Substitutions in an antibody Fv against sulfur reduction protein DsrE

The starting design was an antibody Fv of 227 residues, and the model could not place it with confidence on its target, the bacterial sulfur reduction protein DsrE. All structures and outcomes here were predicted rather than measured, and real binding may differ.

Target sequence: MNIEKVAFIVNETENCWQALRSAFGCMVDNLWCGVFFVGCNIEIHYSQLSEEEFREHLESFAVDFEAEIYTNVKADADKYDHVKYLSLEDMIPKIRTYQLIVPF

Starting heavy and light chains: VH: QITLKESGPTLVKPTQTLTLTCTVSGFDLSSRSVNWIRQPPGKALEWLGYIWFDGSTDYNAAFMSRLTITKDNSKNQVVLTMNNMDPVDTATYYCARGLNGMSRSTLKYWGQGTLVTVSS VL: DIQMTQSPSSLSASVGDRVTITCKASQDIVLFLAWYQQKPGKAPKLLIYDASTRATGVPDRFSGSGYGTDFTFTISSLQPEDIATYFCQQELDETITFGQGTKLEIK

In silico complex, binder last:
């Protein structure tokens, strides 16, 4: 069985949580997911979660489901242990390893 | 302490089927992928394949016709089965795990390796 | 598949020397490259990942650099215990591929 890989591209801060939830749903359906935050902040404001709950979801997503999370905003990569920094230019080869691209 | 350990060592005759068991501890197989890698004597490492946390698999195209990887999460075991062994398959076989979920291709944790000898 | 080519295939150096090994990828792998040390009879040990990040517990004399297709691994001051074979590996995708290795000997 071929594994399908889905990349979620997020370029609006208010869509951060919706994108993460959608990626989580894909992992349950045997899809390998990556989330790429481009020019926007990772914020919990739109999620109704506490910061602790949000961090637990990021940890579960990255650690328990082996999902990738990238941002080109260095402050967010420094803030969250399971989020890695890539410049926009460097994201492109990584995104190309994914078979499906979903914009948010 | 994350550990992996391959069964063996094993002597196999040509055409027979190899079965190796990797027993893991310190992490949950339901949340981590495990890779199989081999190294013929004096030669480069060759990636054989992996099994994902959900049980799906992917194999190196060179071996996919005769390679099966399975697991039992409750027994902490990952099993490599390779059919139709040939003397060129003589190698040390390793199971290995990635550094973390985001870096699963970065192989931080390795078993000690097990020698598989294929000879008549 | 992404092919990894190392050079040199072997080298000899004296204790205290600066040693450099290179690795070329057949396509752009950004910074997604790991370096391993393998001593005889042992499993590989991860030294460097993401091109330049030292794994926990790895001495400062080991370093990596590079981007794109050309990568360099350096031992700044060779020690006797560094006798080993060194391998690069691309970590961009899950189809893991290794370089053929560089055997390092000490004079």
């Amino acid at each position: 069985m071929n594994i399908e890989k889905v990349a979620f591209i997020v370029n609006e801060t208010e869509n951060c949580w919706q994108a993460l939830r959608s990626a989580f749903g894909c992992m349950v359906d045997n899809l390998w997911c990556g989330v790429f935050f481009v020019g926007c902040n990772i914020e919990i404001h739109y999620s109704q979660l506490s910061e602790e709950e949000f961090r637990e979801h990021l940890e579960s997503f990255a650690v328990d489901f082996e999902a990738e999370i990238y941002t080109n905003v260095k402050a967010d990569a420094d803030k969250y242990d399971h989020v890695k920094y890539l410049s926009l230019e460097d994201m492109i080869p990584k995104i190309r390893t994914y078979q499906l691209i979903v914009p948010f | 302490q994350i550990t992996l350990k391959e069964s063996g060592p094993t002597l196999v005759k040509p055409t027979q089927t190899l079965t190796l068991t990797c027993t893991v501890s310190g992490f949950d197989l339901s949340s981590r992928s495990v890779n199989w890698i081999r190294q013929p004597p004096g030669k480069a490492l060759e990636w054989l394949g992996y099994i994902w946390f959900d049980g799906s698999t992917d194999y190196n195209a060179a071996f996919m016709s005769r390679l099966t990887i399975t697991k039992d999460n409750s027994k902490n075991q990952v099993v490599l089965t390779m059919n139709n062994m040939d003397p060129v398959d003589t190698a040390t076989y390793y199971c290995a795990r990635g550094l973390n979920g985001m870096s699963r291709s970065t192989l931080k944790y390795w078993g000690q390796g097990t020698l598989v000898t294929v000879s008549s | 598949d992404i092919q990894m080519t190392q050079s040199p295939s072997s080298l000899s150096a004296s204790v205290g020397d600066r040693v450099t090994i290179t690795c070329k990828a057949s396509q752009d792998i950004v910074l997604f490259l790991a370096w391993y040390q393998q001593k005889p009879g042992k499993a590989p040990k991860l030294l460097i990942y993401d091109a330049s990040t030292r794994a926990t517990g790895v001495p400062d004399r080991f370093s990596g650099s590079g981007y794109g297709t050309d990568f360099t691994f350096t031992i700044s001051s060779l020690q006797p215990e560094d006798i080993a074979t060194y391998f690069c590996q691309q970590e961009l995708d899950e189809t893991i591929t290794f370089g053929q290795g560089t055997k390092l000997e000490i004079k």

Residues are numbered sequentially along each chain, not by an antibody scheme. Each round was built on, and compared with, the best design up to that point, called the parent.

Round 1. With heavy G101A, the predicted affinity for the target fell. The substitution added a methyl group to a flexible position in CDR-H3. Neither the parent nor the variant had a reliable placement, so contacts could not explain the decline. Gly101 stayed.

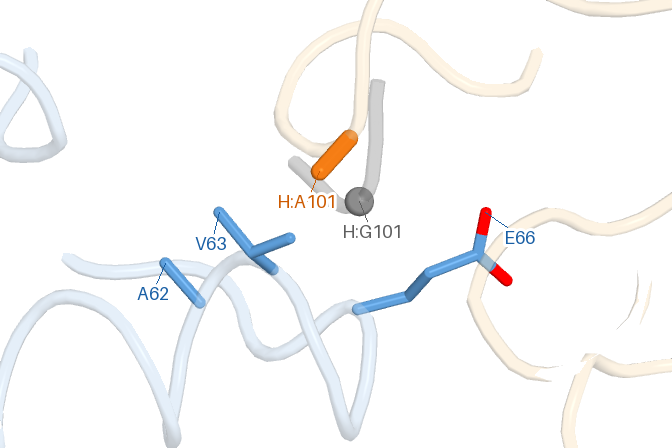
Heavy G101A, with the old side chain in gray, the new one in orange, and target Ala62, Val63 and Glu66 in blue. Throughout, dashed lines are the polar contacts of just the one model drawn; only those that persist from model to model count as bonds in the text.

Round 2. Modelled engagement of the target by the heavy D54N variant intensified. The complex now had a defined arrangement, in which Asn54 of CDR-H2 formed a hydrogen bond to target Asn30. Asparagine is close to aspartate in shape, but it is neutral and can donate hydrogen bonds, so this target loop may have been a poor setting for a negative charge. The variant became the parent.

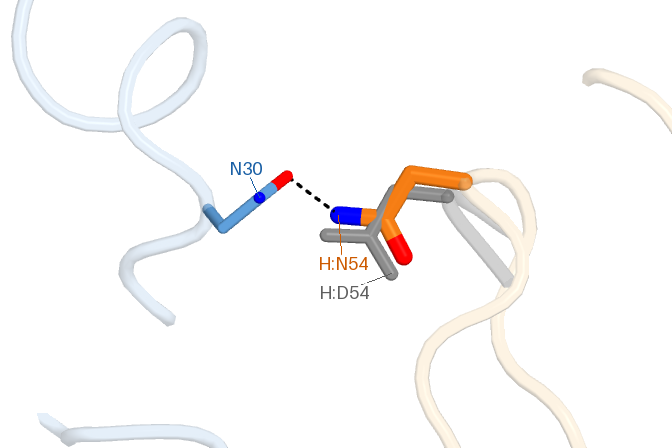
Heavy D54N beside target Asn30.

Round 3. The heavy N54V variant's predicted binding paralleled the parent's. Valine lay against target Asn30 in place of the hydrogen bond. Heavy Arg104 gained contact with target Glu66, while heavy Tyr50 and Trp52 lost theirs with target Ile3. The even result suggested that a compact, uncharged residue mattered more here than that particular hydrogen bond. Asn54 was retained.

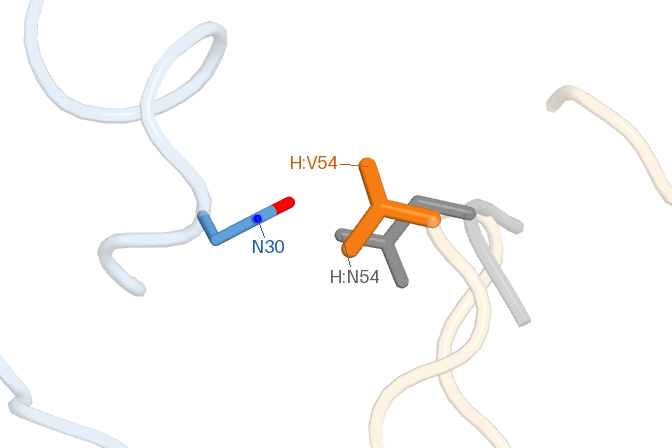
Heavy N54V beside target Asn30.

Round 4. The light chain received L31E, and the computed outcome was an improvement in binding. Neither leucine nor glutamate at this CDR-L1 position touched the target consistently, although heavy Arg104 came to rest against target Glu66. The benefit may have been indirect, through loop position or longer-range electrostatics, but the contacts did not settle this. Light Glu31 was carried forward.

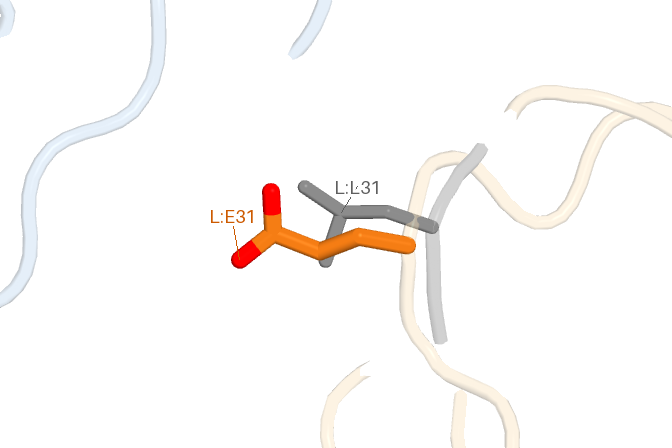
Light L31E, with no target residue near enough to be drawn.

Round 5. Given heavy W52A, the model expected essentially unaltered binding. In CDR-H2, tryptophan had covered target Ile3, Leu31 and Trp32, whereas alanine reached only Trp32. However, heavy Tyr50 now met target Trp32, and heavy Asn54 settled against target Asn30 and bonded to its backbone. These neighbors appeared to make up for the missing ring. The parent was kept.

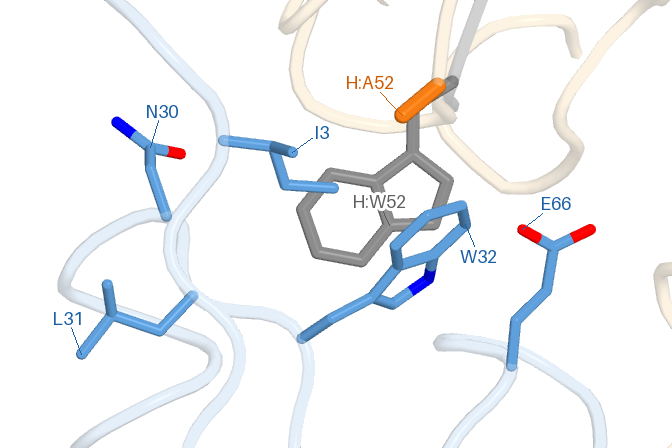
Heavy W52A among target Ile3, Asn30, Leu31, Trp32 and Glu66.

Round 6. Introducing light F32R brought a steep decline in predicted binding. Phe32 in CDR-L1 had nestled against target Tyr70, Leu86 and Lys94, and with arginine the model no longer found a dependable placement for the Fv. An aromatic ring, a leucine and the hydrocarbon stem of a lysine offer a largely nonpolar surface, which probably suited phenylalanine much better than a positive group close to Lys94. Light Phe32 stayed.

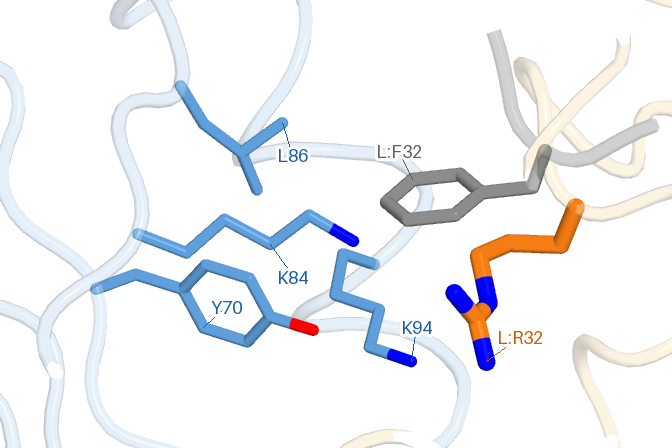
Light F32R with target Tyr70, Lys84, Leu86 and Lys94.

Round 7. With heavy W52A+S56G, predicted affinity rose sharply. Ala52 again kept only target Trp32 from the tryptophan's partners. Also in CDR-H2, Ser56 had leaned on target Ile3, while glycine just grazed Met1, Ile3 and Asn30. Heavy Ser33 and Tyr50 gained contact with target Trp32, and heavy Asn54 with target Asn30. Since W52A alone had been neutral in this parent, the gain pointed to S56G, though it may have depended on Ala52. The trimmed loop plausibly fitted closer to the target. Both substitutions were carried forward.

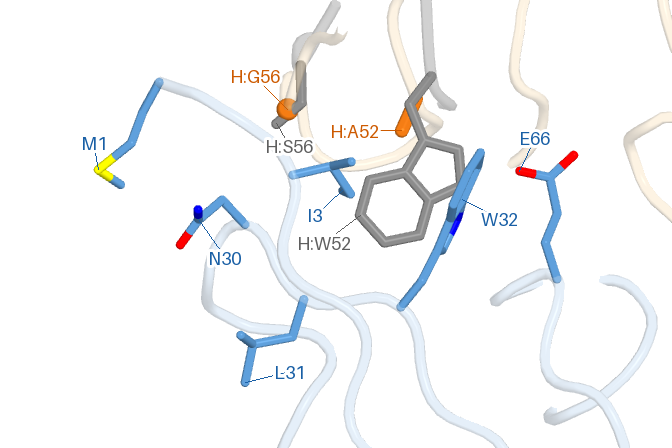
Heavy W52A+S56G with target Met1, Ile3, Asn30, Leu31, Trp32 and Glu66.

Round 8. Predicted engagement by the heavy G56A variant waned. Alanine made no lasting contact where glycine had brushed the target. Heavy Thr57 lost its backbone hydrogen bond with target Ile3, heavy Asn54 its bond to the backbone of target Leu31, and heavy Ser33 its contact with target Trp32. Alanine, like serine, seemed to hinder a close approach or backbone turn available to glycine. Gly56 remained.

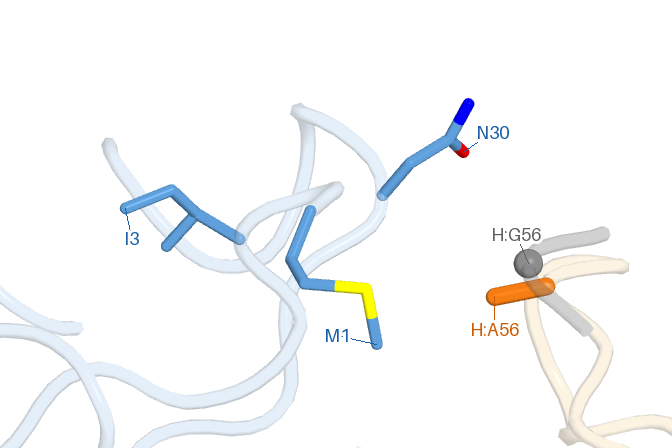
Heavy G56A near target Met1, Ile3 and Asn30.

Round 9. The heavy G101M variant underperformed the parent in computed binding. Methionine, like glycine, found no stable partner on the target, though heavy Arg32 gained contact with target Glu66. A long nonpolar side chain may have burdened CDR-H3 while burying little in return, but no lost contact accounted for the result. The substitution was dropped.

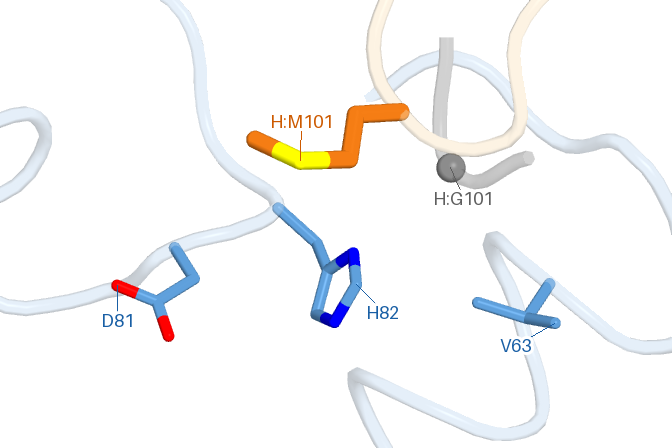
Heavy G101M with target Val63, Asp81 and His82.

Round 10. The heavy chain received G101P, and the predicted outcome was better binding. Where glycine had made no persistent contact, proline sat against target Ala62, Val63 and Glu66, at the end of a helix. Heavy Arg32 gained contact with target Glu66 and heavy Arg104 with target Glu68, while heavy Ser33 and Asn54 drew away from target Trp32 and Asn30, respectively. The ring probably both shaped CDR-H3 and filled a shallow surface, a combination that alanine and methionine lacked. This variant became the parent.

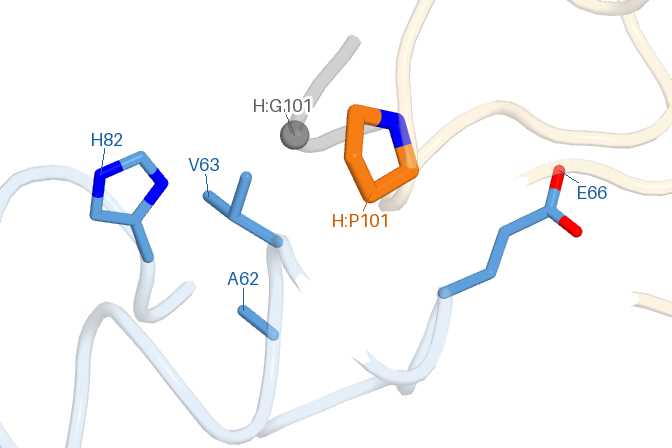
Heavy G101P with target Ala62, Val63, Glu66 and His82.

Round 11. Given heavy N54H, the model expected greatly diminished binding. Asparagine had bonded to the backbone of target Asp29 and Leu31; histidine bonded to that of Asn30 and pressed against Asn30 and Leu31. Heavy Phe53 gained contact with target Glu66, but heavy Thr57 lost its backbone pairing with target Met1 and Ile3. Light Asp28 left target Pro93, and light Glu31 approached the similarly charged target Asp90. Valine had been tolerated in an earlier parent, so the bulkier ring may have levered the Fv out of position. Asn54 stayed.

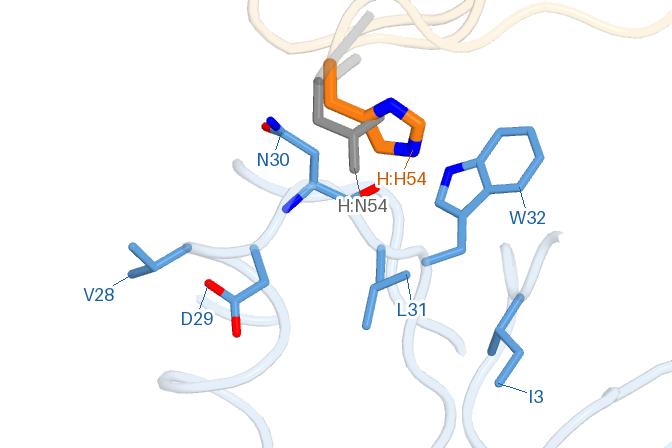
Heavy N54H with target Ile3 and the stretch from Val28 to Trp32.

Round 12. Introducing light E91R gave a decline in modelled binding. Glutamate in CDR-L3 had only skimmed target Lys94, and arginine placed a positive charge near that lysine. Light Phe32 picked up contact with target Lys84, but heavy Pro101 parted from target Glu66 and light Asp28 from target Pro93. Repulsion was the likely cause, since charge can matter even where direct contact is slight. Glu91 was retained.

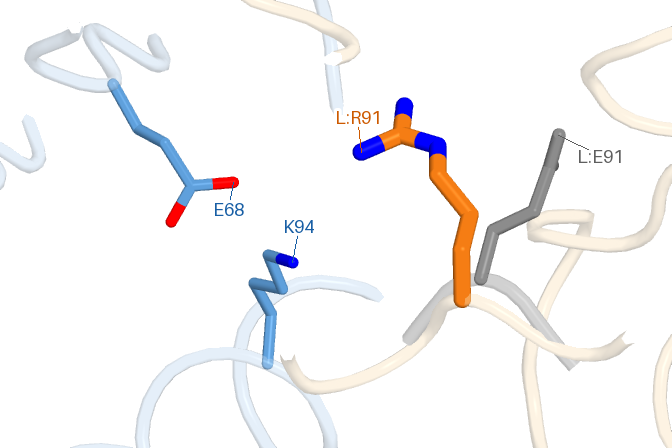
Light E91R with target Glu68 and Lys94.

Round 13. With heavy R32Y+D58N, predicted affinity fell steeply. In the parent, Arg32 of CDR-H1 had bonded to the backbone of target Val63 and lain along Glu66, while Asp58 of CDR-H2 had no regular partner. The variant could not be positioned reliably. Losing an arginine beside an acidic surface was a plausible explanation, but neither substitution was tested alone, so the cost could not be assigned. Neither was kept.

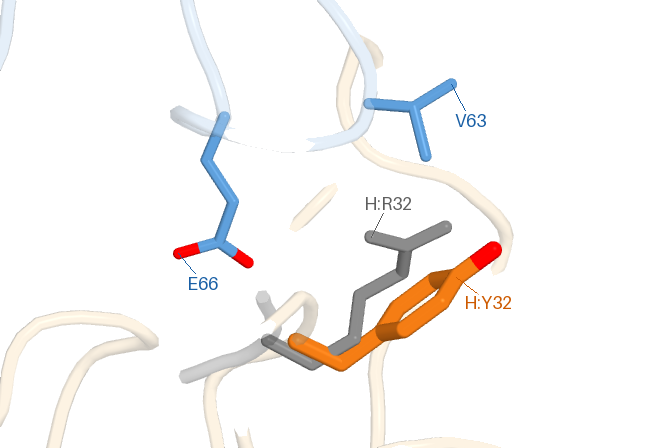
Heavy R32Y beside target Val63 and Glu66.

Round 14. Computed engagement by the heavy Y50V+F53Y variant weakened. In CDR-H2, Tyr50 had spanned target Ile3 and Trp32, whereas valine scarcely reached Ile3. Tyr53 preserved the phenylalanine's contacts with target Trp32 and Phe65 and added a hydrogen bond to the Leu31 backbone, and heavy Ser33 regained target Trp32. The lost aromatic surface at position 50 may have outweighed these gains, although the substitutions were not separated. The parent stood.

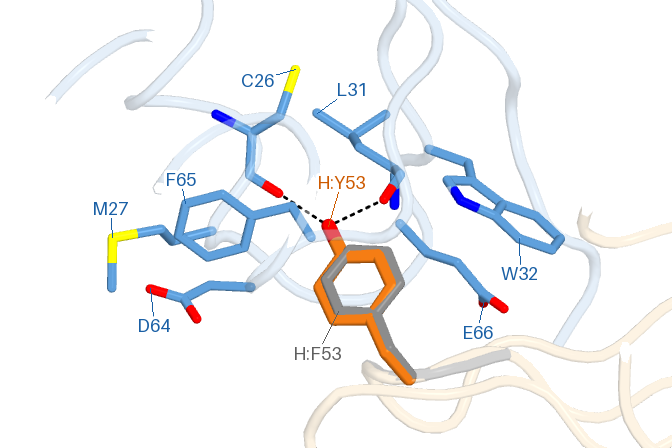
Heavy F53Y with target residues including Leu31, Trp32 and Phe65.

Round 15. The heavy S103E variant roughly matched the parent in predicted binding. Serine in CDR-H3 had no consistent target contact, while glutamate formed a salt bridge with target Lys84. Light Asp28 lost contact with target Pro93. That loss, or the cost of drawing charged groups out of water, may have cancelled the value of the new pair. Ser103 stayed.

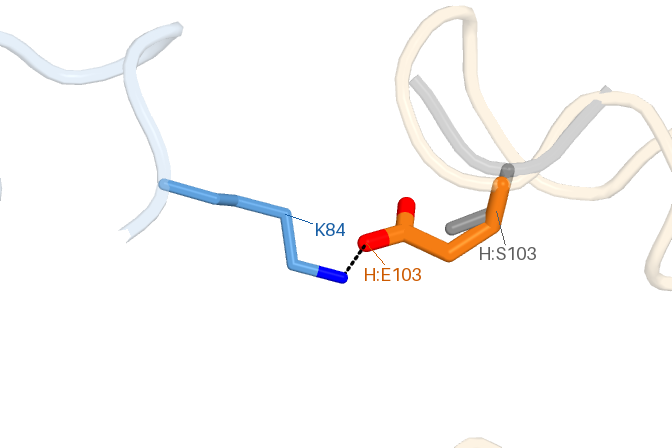
Heavy S103E beside target Lys84.

Round 16. The heavy chain received P101K, and the outcome was a large decline in predicted binding. Lysine lay against target His82 instead of Ala62, Val63 and Glu66. Heavy Ser33 gained contact with target Trp32, but heavy Asn54 lost its bond to the backbone of target Asp29, and light Asp28 left target Pro93. As with methionine, a long flexible side chain apparently could not supply the fit of the compact ring. Pro101 was retained.

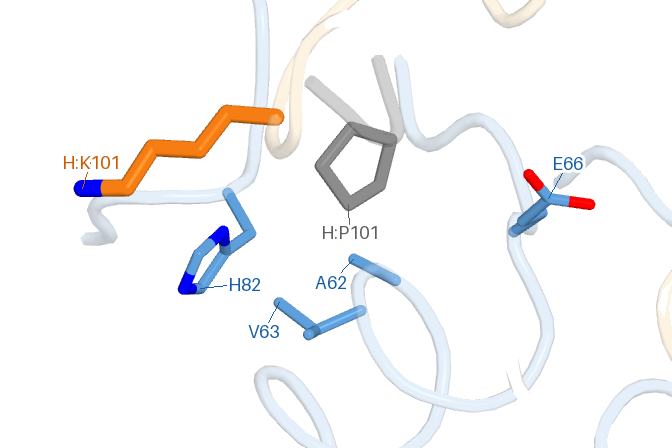
Heavy P101K with target Ala62, Val63, Glu66 and His82.

The best design overall came from round 10 and carried heavy W52A+D54N+S56G+G101P with light L31E. Its predicted binding was far better than that of the starting design, and its interface was modelled with confidence.

Final heavy and light chains: VH: QITLKESGPTLVKPTQTLTLTCTVSGFDLSSRSVNWIRQPPGKALEWLGYIAFNGGTDYNAAFMSRLTITKDNSKNQVVLTMNNMDPVDTATYYCARGLNPMSRSTLKYWGQGTLVTVSS VL: DIQMTQSPSSLSASVGDRVTITCKASQDIVEFLAWYQQKPGKAPKLLIYDASTRATGVPDRFSGSGYGTDFTFTISSLQPEDIATYFCQQELDETITFGQGTKLEIK

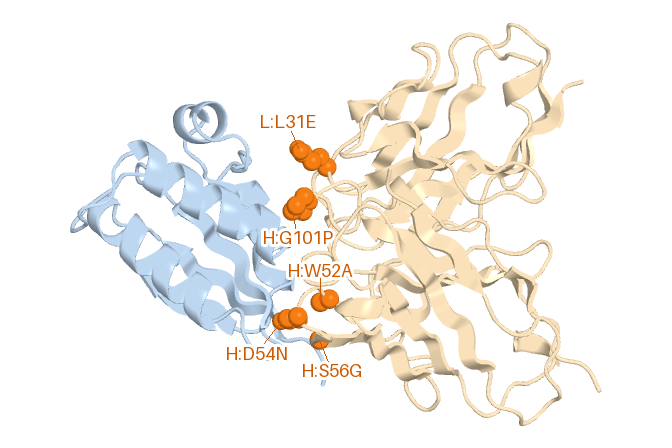
The whole final complex, with the target in pale blue, the binder in pale orange, and side chains that differ from the start as orange spheres.

Around target Ile3 and Trp32, the predictions favored a CDR-H2 that combined aromatic residues at heavy 50 and 53 with small ones nearby: alanine at 52 together with glycine at 56, and a compact, neutral residue at 54. In that arrangement heavy Asn54 bonded to the backbone of target Asp29 and Leu31, and the backbone of heavy Thr57 paired with the target's N-terminus. The stretch from target Ala62 to Glu68 was best met by proline at heavy 101, with heavy Arg32, Ser33 and Arg104 supplying hydrogen bonds and Arg104 a salt bridge to Glu68.

On the light chain, the favored design kept aromatic Phe32 against target Tyr70, Leu86 and Lys94, and nonpolar Val30 and Leu92 along the helix around target Pro93. Its CDR-L3 was acidic, with Asp93 and Glu94 bridging to target Lys5 and Glu91 lying near target Lys94, although many of these positions were never varied. The predictions disfavored arginine at light 32 or 91, aspartate or histidine at heavy 54, even a small side chain at heavy 56, and alanine, methionine or lysine at heavy 101. They also went against the paired substitutions that removed heavy Arg32 or Tyr50, and an added salt bridge from heavy 103 brought no predicted benefit.